# A nanobody against a DUF7718 domain-containing protein from unclassified Candidatus Micrarchaeota

Target sequence: MEKKKGKIVVSDGAIIHWEKEFAGRPPKMVGFSVSLVASGLKGGPCVWRADTSHGFAHEHQEWNGLRIPLRGKDYNKLYENCLEKISENHRRYMELFKEKRQEK

Starting nanobody, numbered sequentially along the chain: EVQLVESGGGVVQPGGSLRLSCAASGFTSIPPEMYWYRQAAGIERELIASIFDDGETQYVDSVKGRFTISRDNSENTMYLQMNSLRAEDTGLYYCAAAVPNPRDPPKIYWGQGTLVTVSS

This is the structural model for those sequences.
Amino acid sequence: MEKKKGKIVVSDGAIIHWEKEFAGRPPKMVGFSVSLVASGLKGGPCVWRADTSHGFAHEHQEWNGLRIPLRGKDYNKLYENCLEKISENHRRYMELFKEKRQEK
Amino acid sequence: EVQLVESGGGVVQPGGSLRLSCAASGFTSIPPEMYWYRQAAGIERELIASIFDDGETQYVDSVKGRFTISRDNSENTMYLQMNSLRAEDTGLYYCAAAVPNPRDPPKIYWGQGTLVTVSS
């Protein structure tokens, strides 16, 4: 079983942390995680993530604590869809997280 | 007006079965994604099963093989068949539906919940 990881810089101090897990011959993605981190000057929080830790893909909306399933079983496609979702929504996700923190 | 109404909760002994129903109304089209969540006292609401408009289903590991989610699109009703119930399955069970939103995250609609108690 092989694991790979990395980072992708988004705009405005946001970073994507990703992991992929491969198994079999030929290698097939059997797991992934993608975290959107609001990296300011210090230890920015994860505001949204997706992972396959419970046997299917799901996203975590950190602003409301809700886990929502992601449709499909093709983890390569789901991973790419998660990157696309972040690209389209990262400012909104960061806004939702800030609004929830301020309500406290 | 959108409504989700759960029914079928009750008190059962360990090893018993219950079937929950979620009647959906007021949607302009069949919701593409529907879910069951549960909440035990003092714990955050937990996703346990999902069903999509193409018939695909997903389950968390703790209920796989014991629970079966299904939907009847003609009745706009979702079901959760719960078998081999355990004490840790006790909680308030919520129906949820997701409607796509082009500008924001999908809007999630919630029912009020139906109580399931598994006790000897």

Every structure and binding outcome here was computed, and none was measured.

## CDR2 beside target F56

The first mutation, Q58A, replaced a CDR2 glutamine that lay against target F56 and hydrogen-bonded to the backbone of target L70. Against the starting design, the variant lost heavily on predicted affinity. It could not be placed on the target with confidence, perhaps because alanine has neither the reach nor the polar group for those contacts.

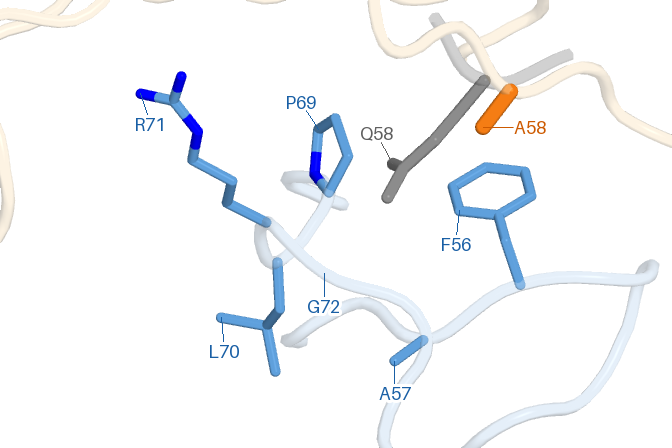
Q58A near target F56 and L70, with the old side chain in gray, the new one in orange and target residues in blue. Here and below, any dashes link polar atoms that lie close in one sampled model; only those that persist from model to model count as bonds in the text.

Q58L exchanged the same glutamine, with its contacts to target F56 and L70, for a nonpolar side chain of similar size. The mutation was expected to lower affinity, and the starting design remained the current lead. Again no reliable binding pose emerged, which suggested that bulk alone could not stand in for the amide.

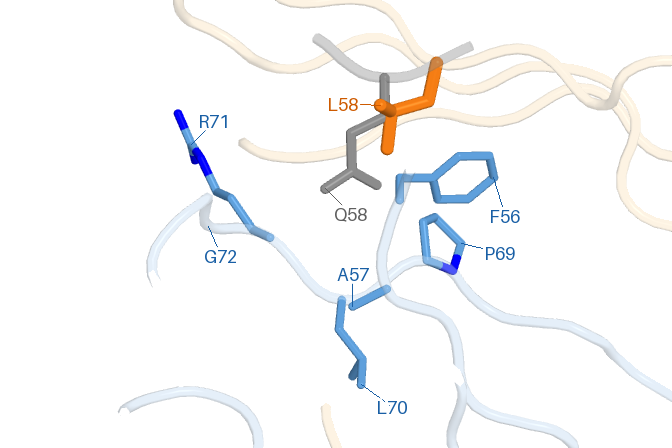
Q58L, shown with target F56, P69 and L70.

Q58N kept the amide that reached the backbone of target L70 but shortened the side chain by one carbon. Its predicted effect on binding was favorable, and the variant became the current lead. N58 still rested on target F56 and now hydrogen-bonded to target K73. Binder D54 gained a salt bridge to target R71, while binder P32 lost its backbone hydrogen bond to that arginine. Binder V60 shifted from target F56 to H54, which also bonded to the backbone of binder D61. The shorter amide may have let this whole edge settle differently.

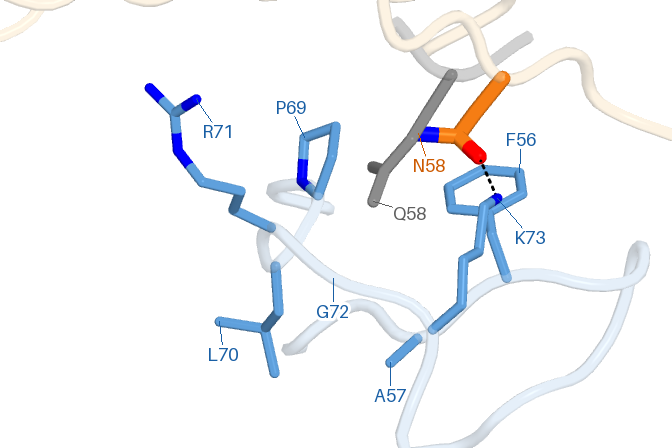
Q58N, shown with target F56, L70 and K73.

## CDR3 and the residues around target R71

P105N changed a CDR3 proline that had touched target Y93 and L96 at the start but had no stable contact in the current lead. The variant won on predicted affinity and was carried forward. N105 hydrogen-bonded to target Y93. Elsewhere, binder E33 formed a salt bridge with target R71, binder P32 regained its bond to it, and binder Y37 met target L66. The benefit could have come from the new polar group, a freer loop backbone or these more distant contacts.

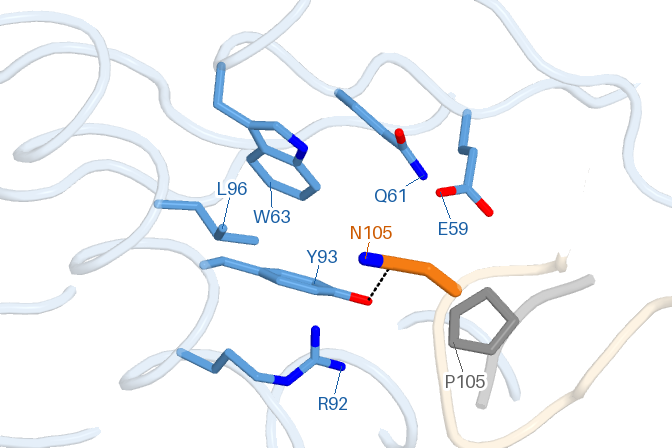
P105N, shown with target R92, Y93 and L96.

F52D put an acid in place of the CDR2 ring that covered target P69, L70 and R71. It was expected to lower affinity sharply. D52 made a salt bridge with target R71 but no longer touched the other two residues, and binder P32, Y35 and E56 each lost a contact. One more charge pair apparently could not replace the ring's broad packing surface.

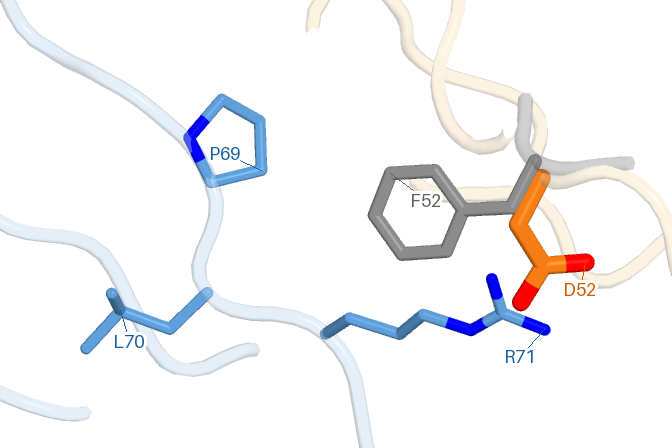
F52D, shown with target P69, L70 and R71.

E33R reversed the charge of the CDR1 glutamate paired with target R71. The computed effect was strongly unfavorable for binding. The prediction gave no dependable arrangement of the complex, but a likely cause was that an attraction had become a repulsion between two arginines.

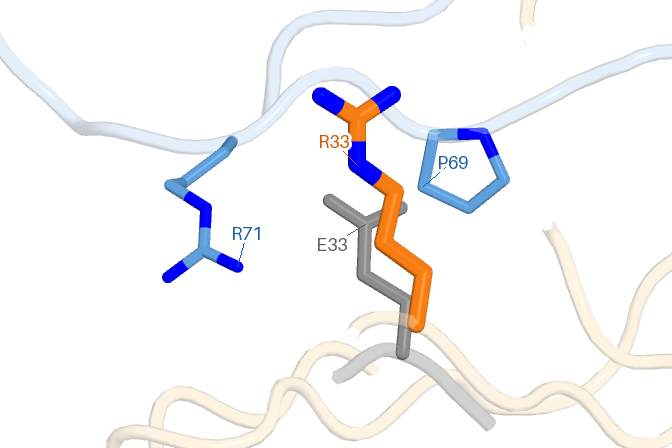
E33R, shown with target P69 and R71.

## The face over target F56, I68 and P69

N58V placed a small, branched hydrophobe at the CDR2 asparagine, whose only steady contact in the current lead was target F56. The variant lost by a wide margin on predicted affinity. Its pose was too uncertain for contacts to be read. As with alanine and leucine, removal of the amide was a plausible cause.

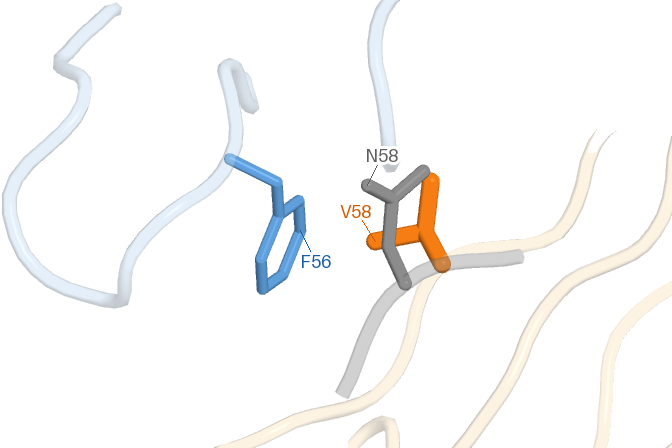
N58V, shown with target F56.

Y35R replaced a CDR1 tyrosine that lay across target I68 and P69. The mutation was expected to weaken binding greatly. Arginine touched the same two residues, but binder F52 came away from target P69, binder I108 left target I68, and binder E33 lost its salt bridge. A flexible, charged side chain probably made a poor cover for this nonpolar stretch of strand.

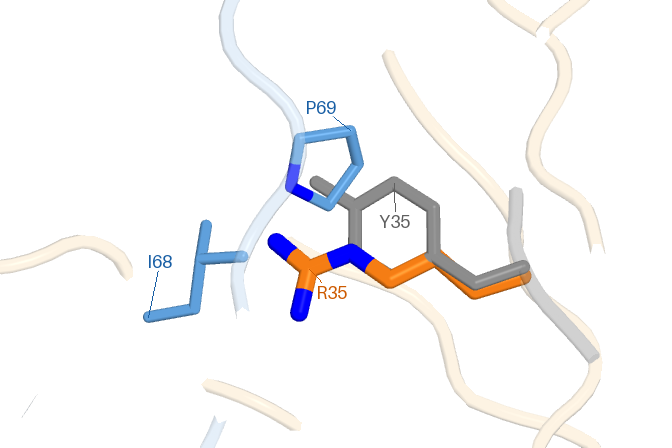
Y35R, shown with target I68 and P69.

N58I swapped the asparagine beside target F56 for a hydrophobe one carbon larger than valine. Its modelled effect on binding was very unfavorable. I58 still met target F56, and binder N105 picked up target W63, but binder P32 and E33 let go of target R71 and binder L47 left target R67. Nonpolar contact with the target's ring seemed insufficient at this position.

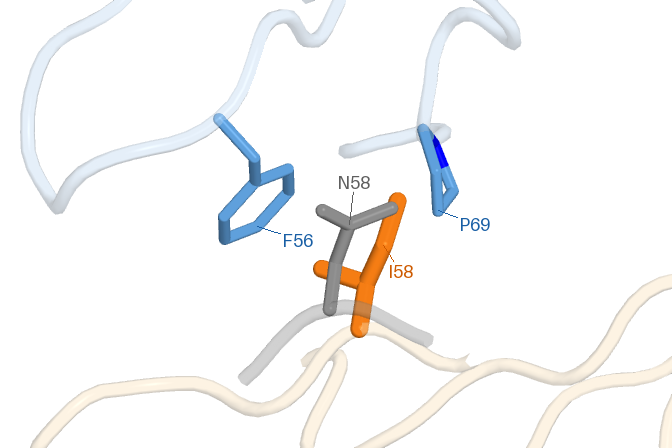
N58I, shown with target F56 and P69.

## CDR3 and the target strand

R103K exchanged one basic residue for another at a CDR3 position that only grazed target E88 and N89. The variant tied with the current lead on predicted affinity and was not kept. K103 made no lasting contact, consistent with a side chain that contributed little to the interface.

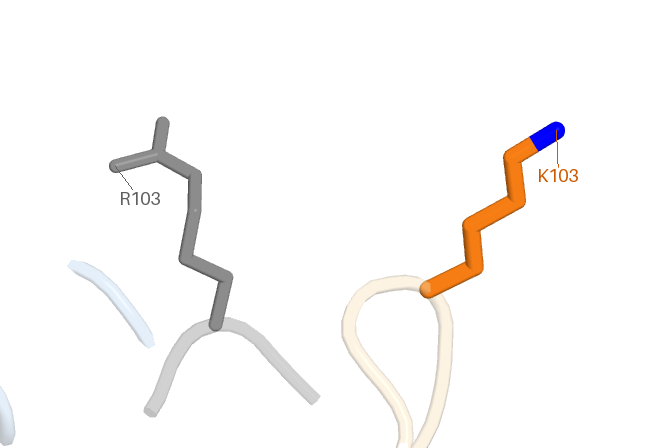
R103K, with the old binder laid onto the new pose and no target residue close enough to draw.

I108F enlarged a CDR3 residue that sat against target I68. It was expected to reduce affinity substantially. The phenylalanine kept that contact, while the salt bridge from binder E33 to target R71 disappeared. The ring may have nudged the binder out of position, though the contacts did not fully explain so large a drop.

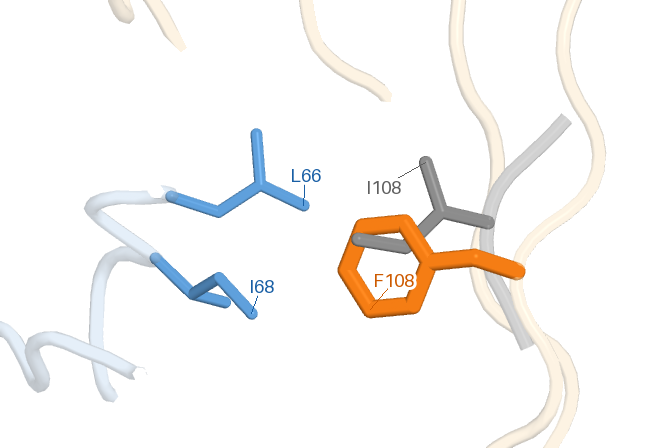
I108F, shown with target L66 and I68.

S50T added a methyl group to the CDR2 serine touching target P69. The predicted effect was unfavorable for binding. T50 stayed on that proline, but binder F52 lost contact with it, and binder P32 and E33 lost their bonds to target R71. A new salt bridge from binder E44 to target R101 evidently did not compensate. There was probably little spare room beside the proline.

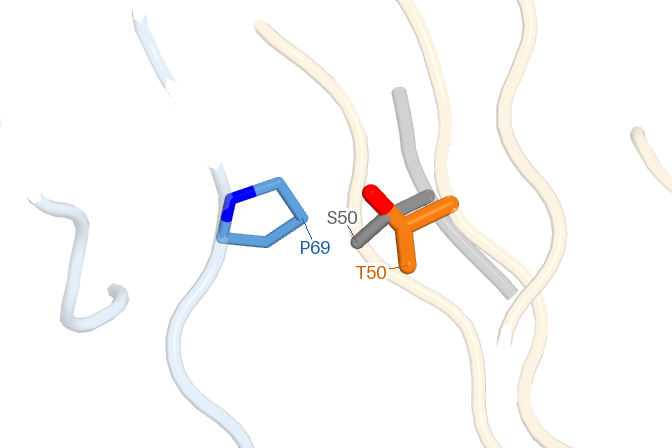
S50T, shown with target P69.

P106K replaced a CDR3 proline that just brushed target Q61 and I68. The variant won on predicted affinity and became the current lead, retaining Q58N and P105N. K106 lay along target I68 and hydrogen-bonded to the backbone of target P69, with no contacts changing elsewhere. Lysine appeared to suit the strand in two ways, offering a hydrocarbon stem to the isoleucine and an amino group to a backbone carbonyl.

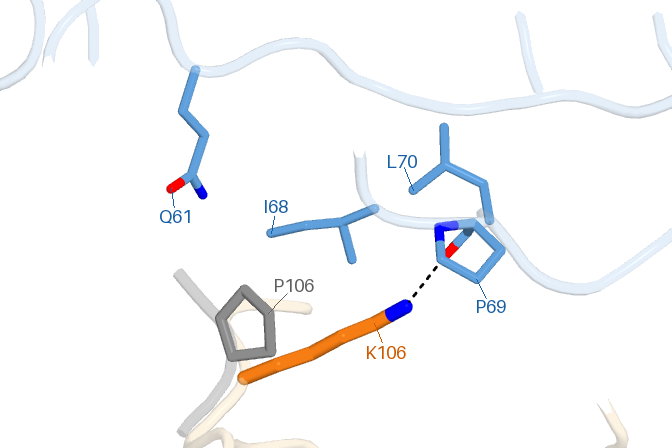
P106K, shown with target Q61, I68 and P69.

D104Q removed the charge from a CDR3 aspartate that had no consistent target partner in the current lead. It was expected to leave affinity about the same and was not carried forward. Q104 hydrogen-bonded to target E84 and, through its backbone, to target K85. Binder R103 bonded to target E88 and N89, and binder N105 also reached the latter. These extra bonds may have done little more than replace bonds to water.

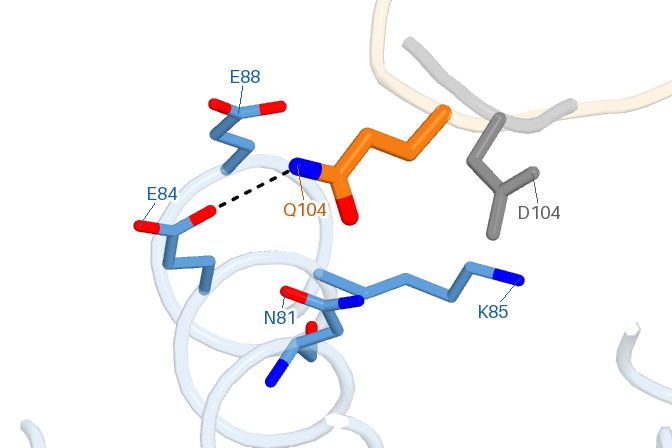
D104Q, shown with target E84, K85 and E88.

## Across the three CDRs

Y35I substituted a shorter aliphatic side chain for the CDR1 tyrosine over target I68 and P69. Its computed effect on binding was unfavorable. I35 scarcely reached either residue, binder P32 and E33 lost target R71, and binder V60 lost target H54. Salt bridges did appear from binder E56 to target K73 and from binder K106 to target E59. Taken with Y35R, the result suggested that the position needed both the reach and the flat face of a ring.

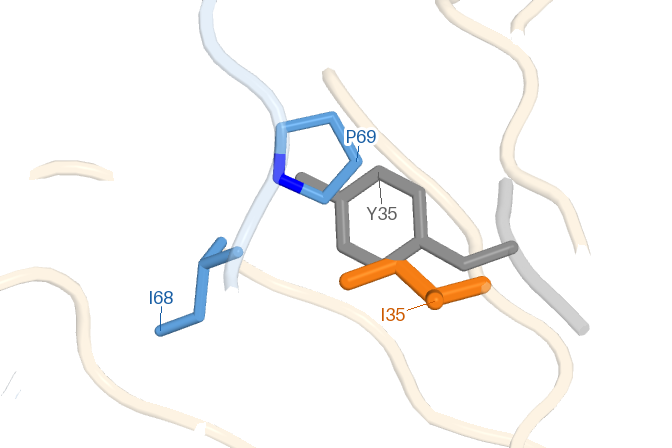
Y35I, shown with target I68 and P69.

N58M put a flexible hydrophobe in place of the CDR2 asparagine, which in the current lead touched target F56 and again bonded to target K73. The variant fell far behind on predicted affinity. M58 kept only the packing. Binder E56 paired with target K73 and binder V60 reached target F56, but binder P32 and E33 lost target R71 and binder Y35 lost target I68. Nonpolar residues of every shape tried here had fared poorly, pointing to a need for the amide, even though its hydrogen bond was not present in every model.

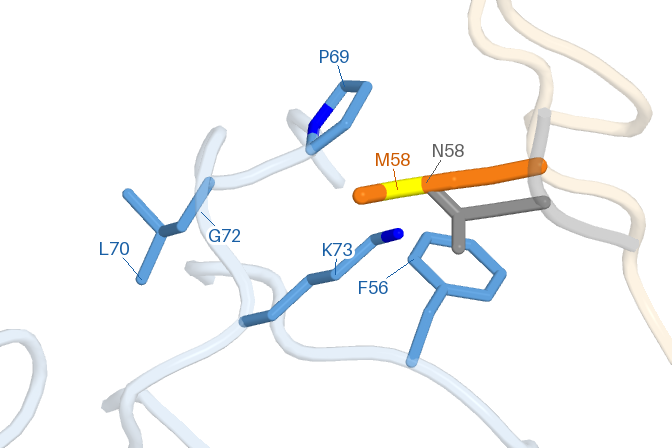
N58M, shown with target F56 and K73.

E56L replaced a CDR2 glutamate that hydrogen-bonded to the backbone of target G72. The mutation was expected to cut affinity steeply. Leucine leaned on target G72 and K73 but could not make that bond. Binder E33, L47 and D61 also lost interactions with target R71, R67 and H54, respectively. The carboxylate may have helped hold CDR2 in register with this basic loop.

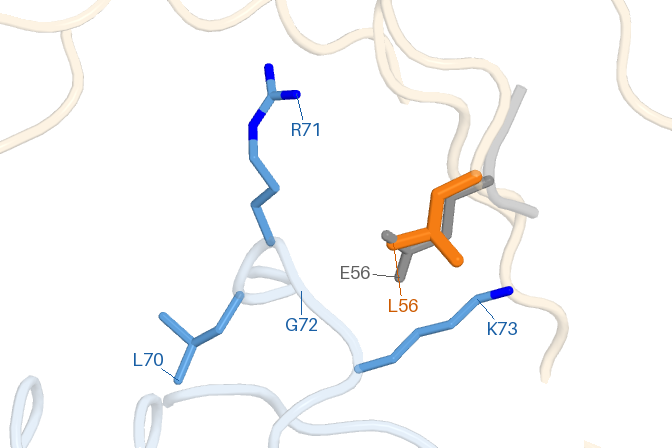
E56L, shown with target R71, G72 and K73.

R103Y introduced a ring at the CDR3 arginine, which had no persistent target contact in the current lead. The predicted effect was neutral for binding, and the arginine stayed. Y103 only skimmed target R92, so this position again seemed peripheral.

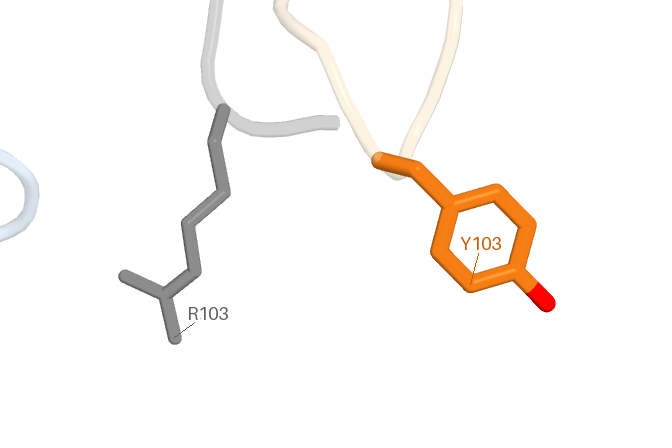
R103Y, with the old binder overlaid on the new pose and no target residue near enough to draw.

## The whole interface

The best design carried Q58N, P105N and P106K. It was predicted to bind far better than the starting nanobody, and its interface was modelled with confidence.

Final sequence: EVQLVESGGGVVQPGGSLRLSCAASGFTSIPPEMYWYRQAAGIERELIASIFDDGETNYVDSVKGRFTISRDNSENTMYLQMNSLRAEDTGLYYCAAAVPNPRDNKKIYWGQGTLVTVSS

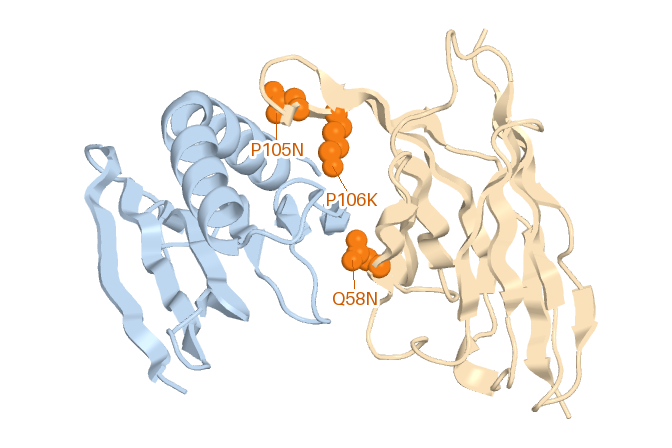
The final complex, with the target in pale blue, the binder in pale orange and the side chains changed by Q58N, P105N and P106K as orange spheres.

The predictions favored a closely fitted cover over the target strand from L66 to P69. On the binder, that meant aromatic rings at 35 and 52, a small serine at 50, isoleucine at 108, and a lysine at 106 able both to pack and to reach the target backbone. Framework residues Y37, L47 and W110 completed this surface but were never varied.

Around target F56 and the loop from L70 to K73, the predictions favored polar partners: a short amide at binder position 58 and glutamates at 33 and 56. Binder E33, D53 and D54 all paired with target R71, and loss of the E33 bridge accompanied many of the variants predicted to be weaker. In CDR3, asparagine was preferred to proline at 105, although it held no steady contact in the final model. Positions 103 and 104 tolerated the changes tried without benefit.

The binder changes to avoid, according to these predictions, were nonpolar residues at 56 or 58, a positive charge at 33, removal of the ring at 35 or 52, and extra bulk at 50 or 108. New salt bridges did not make up for disturbed packing on the target strand.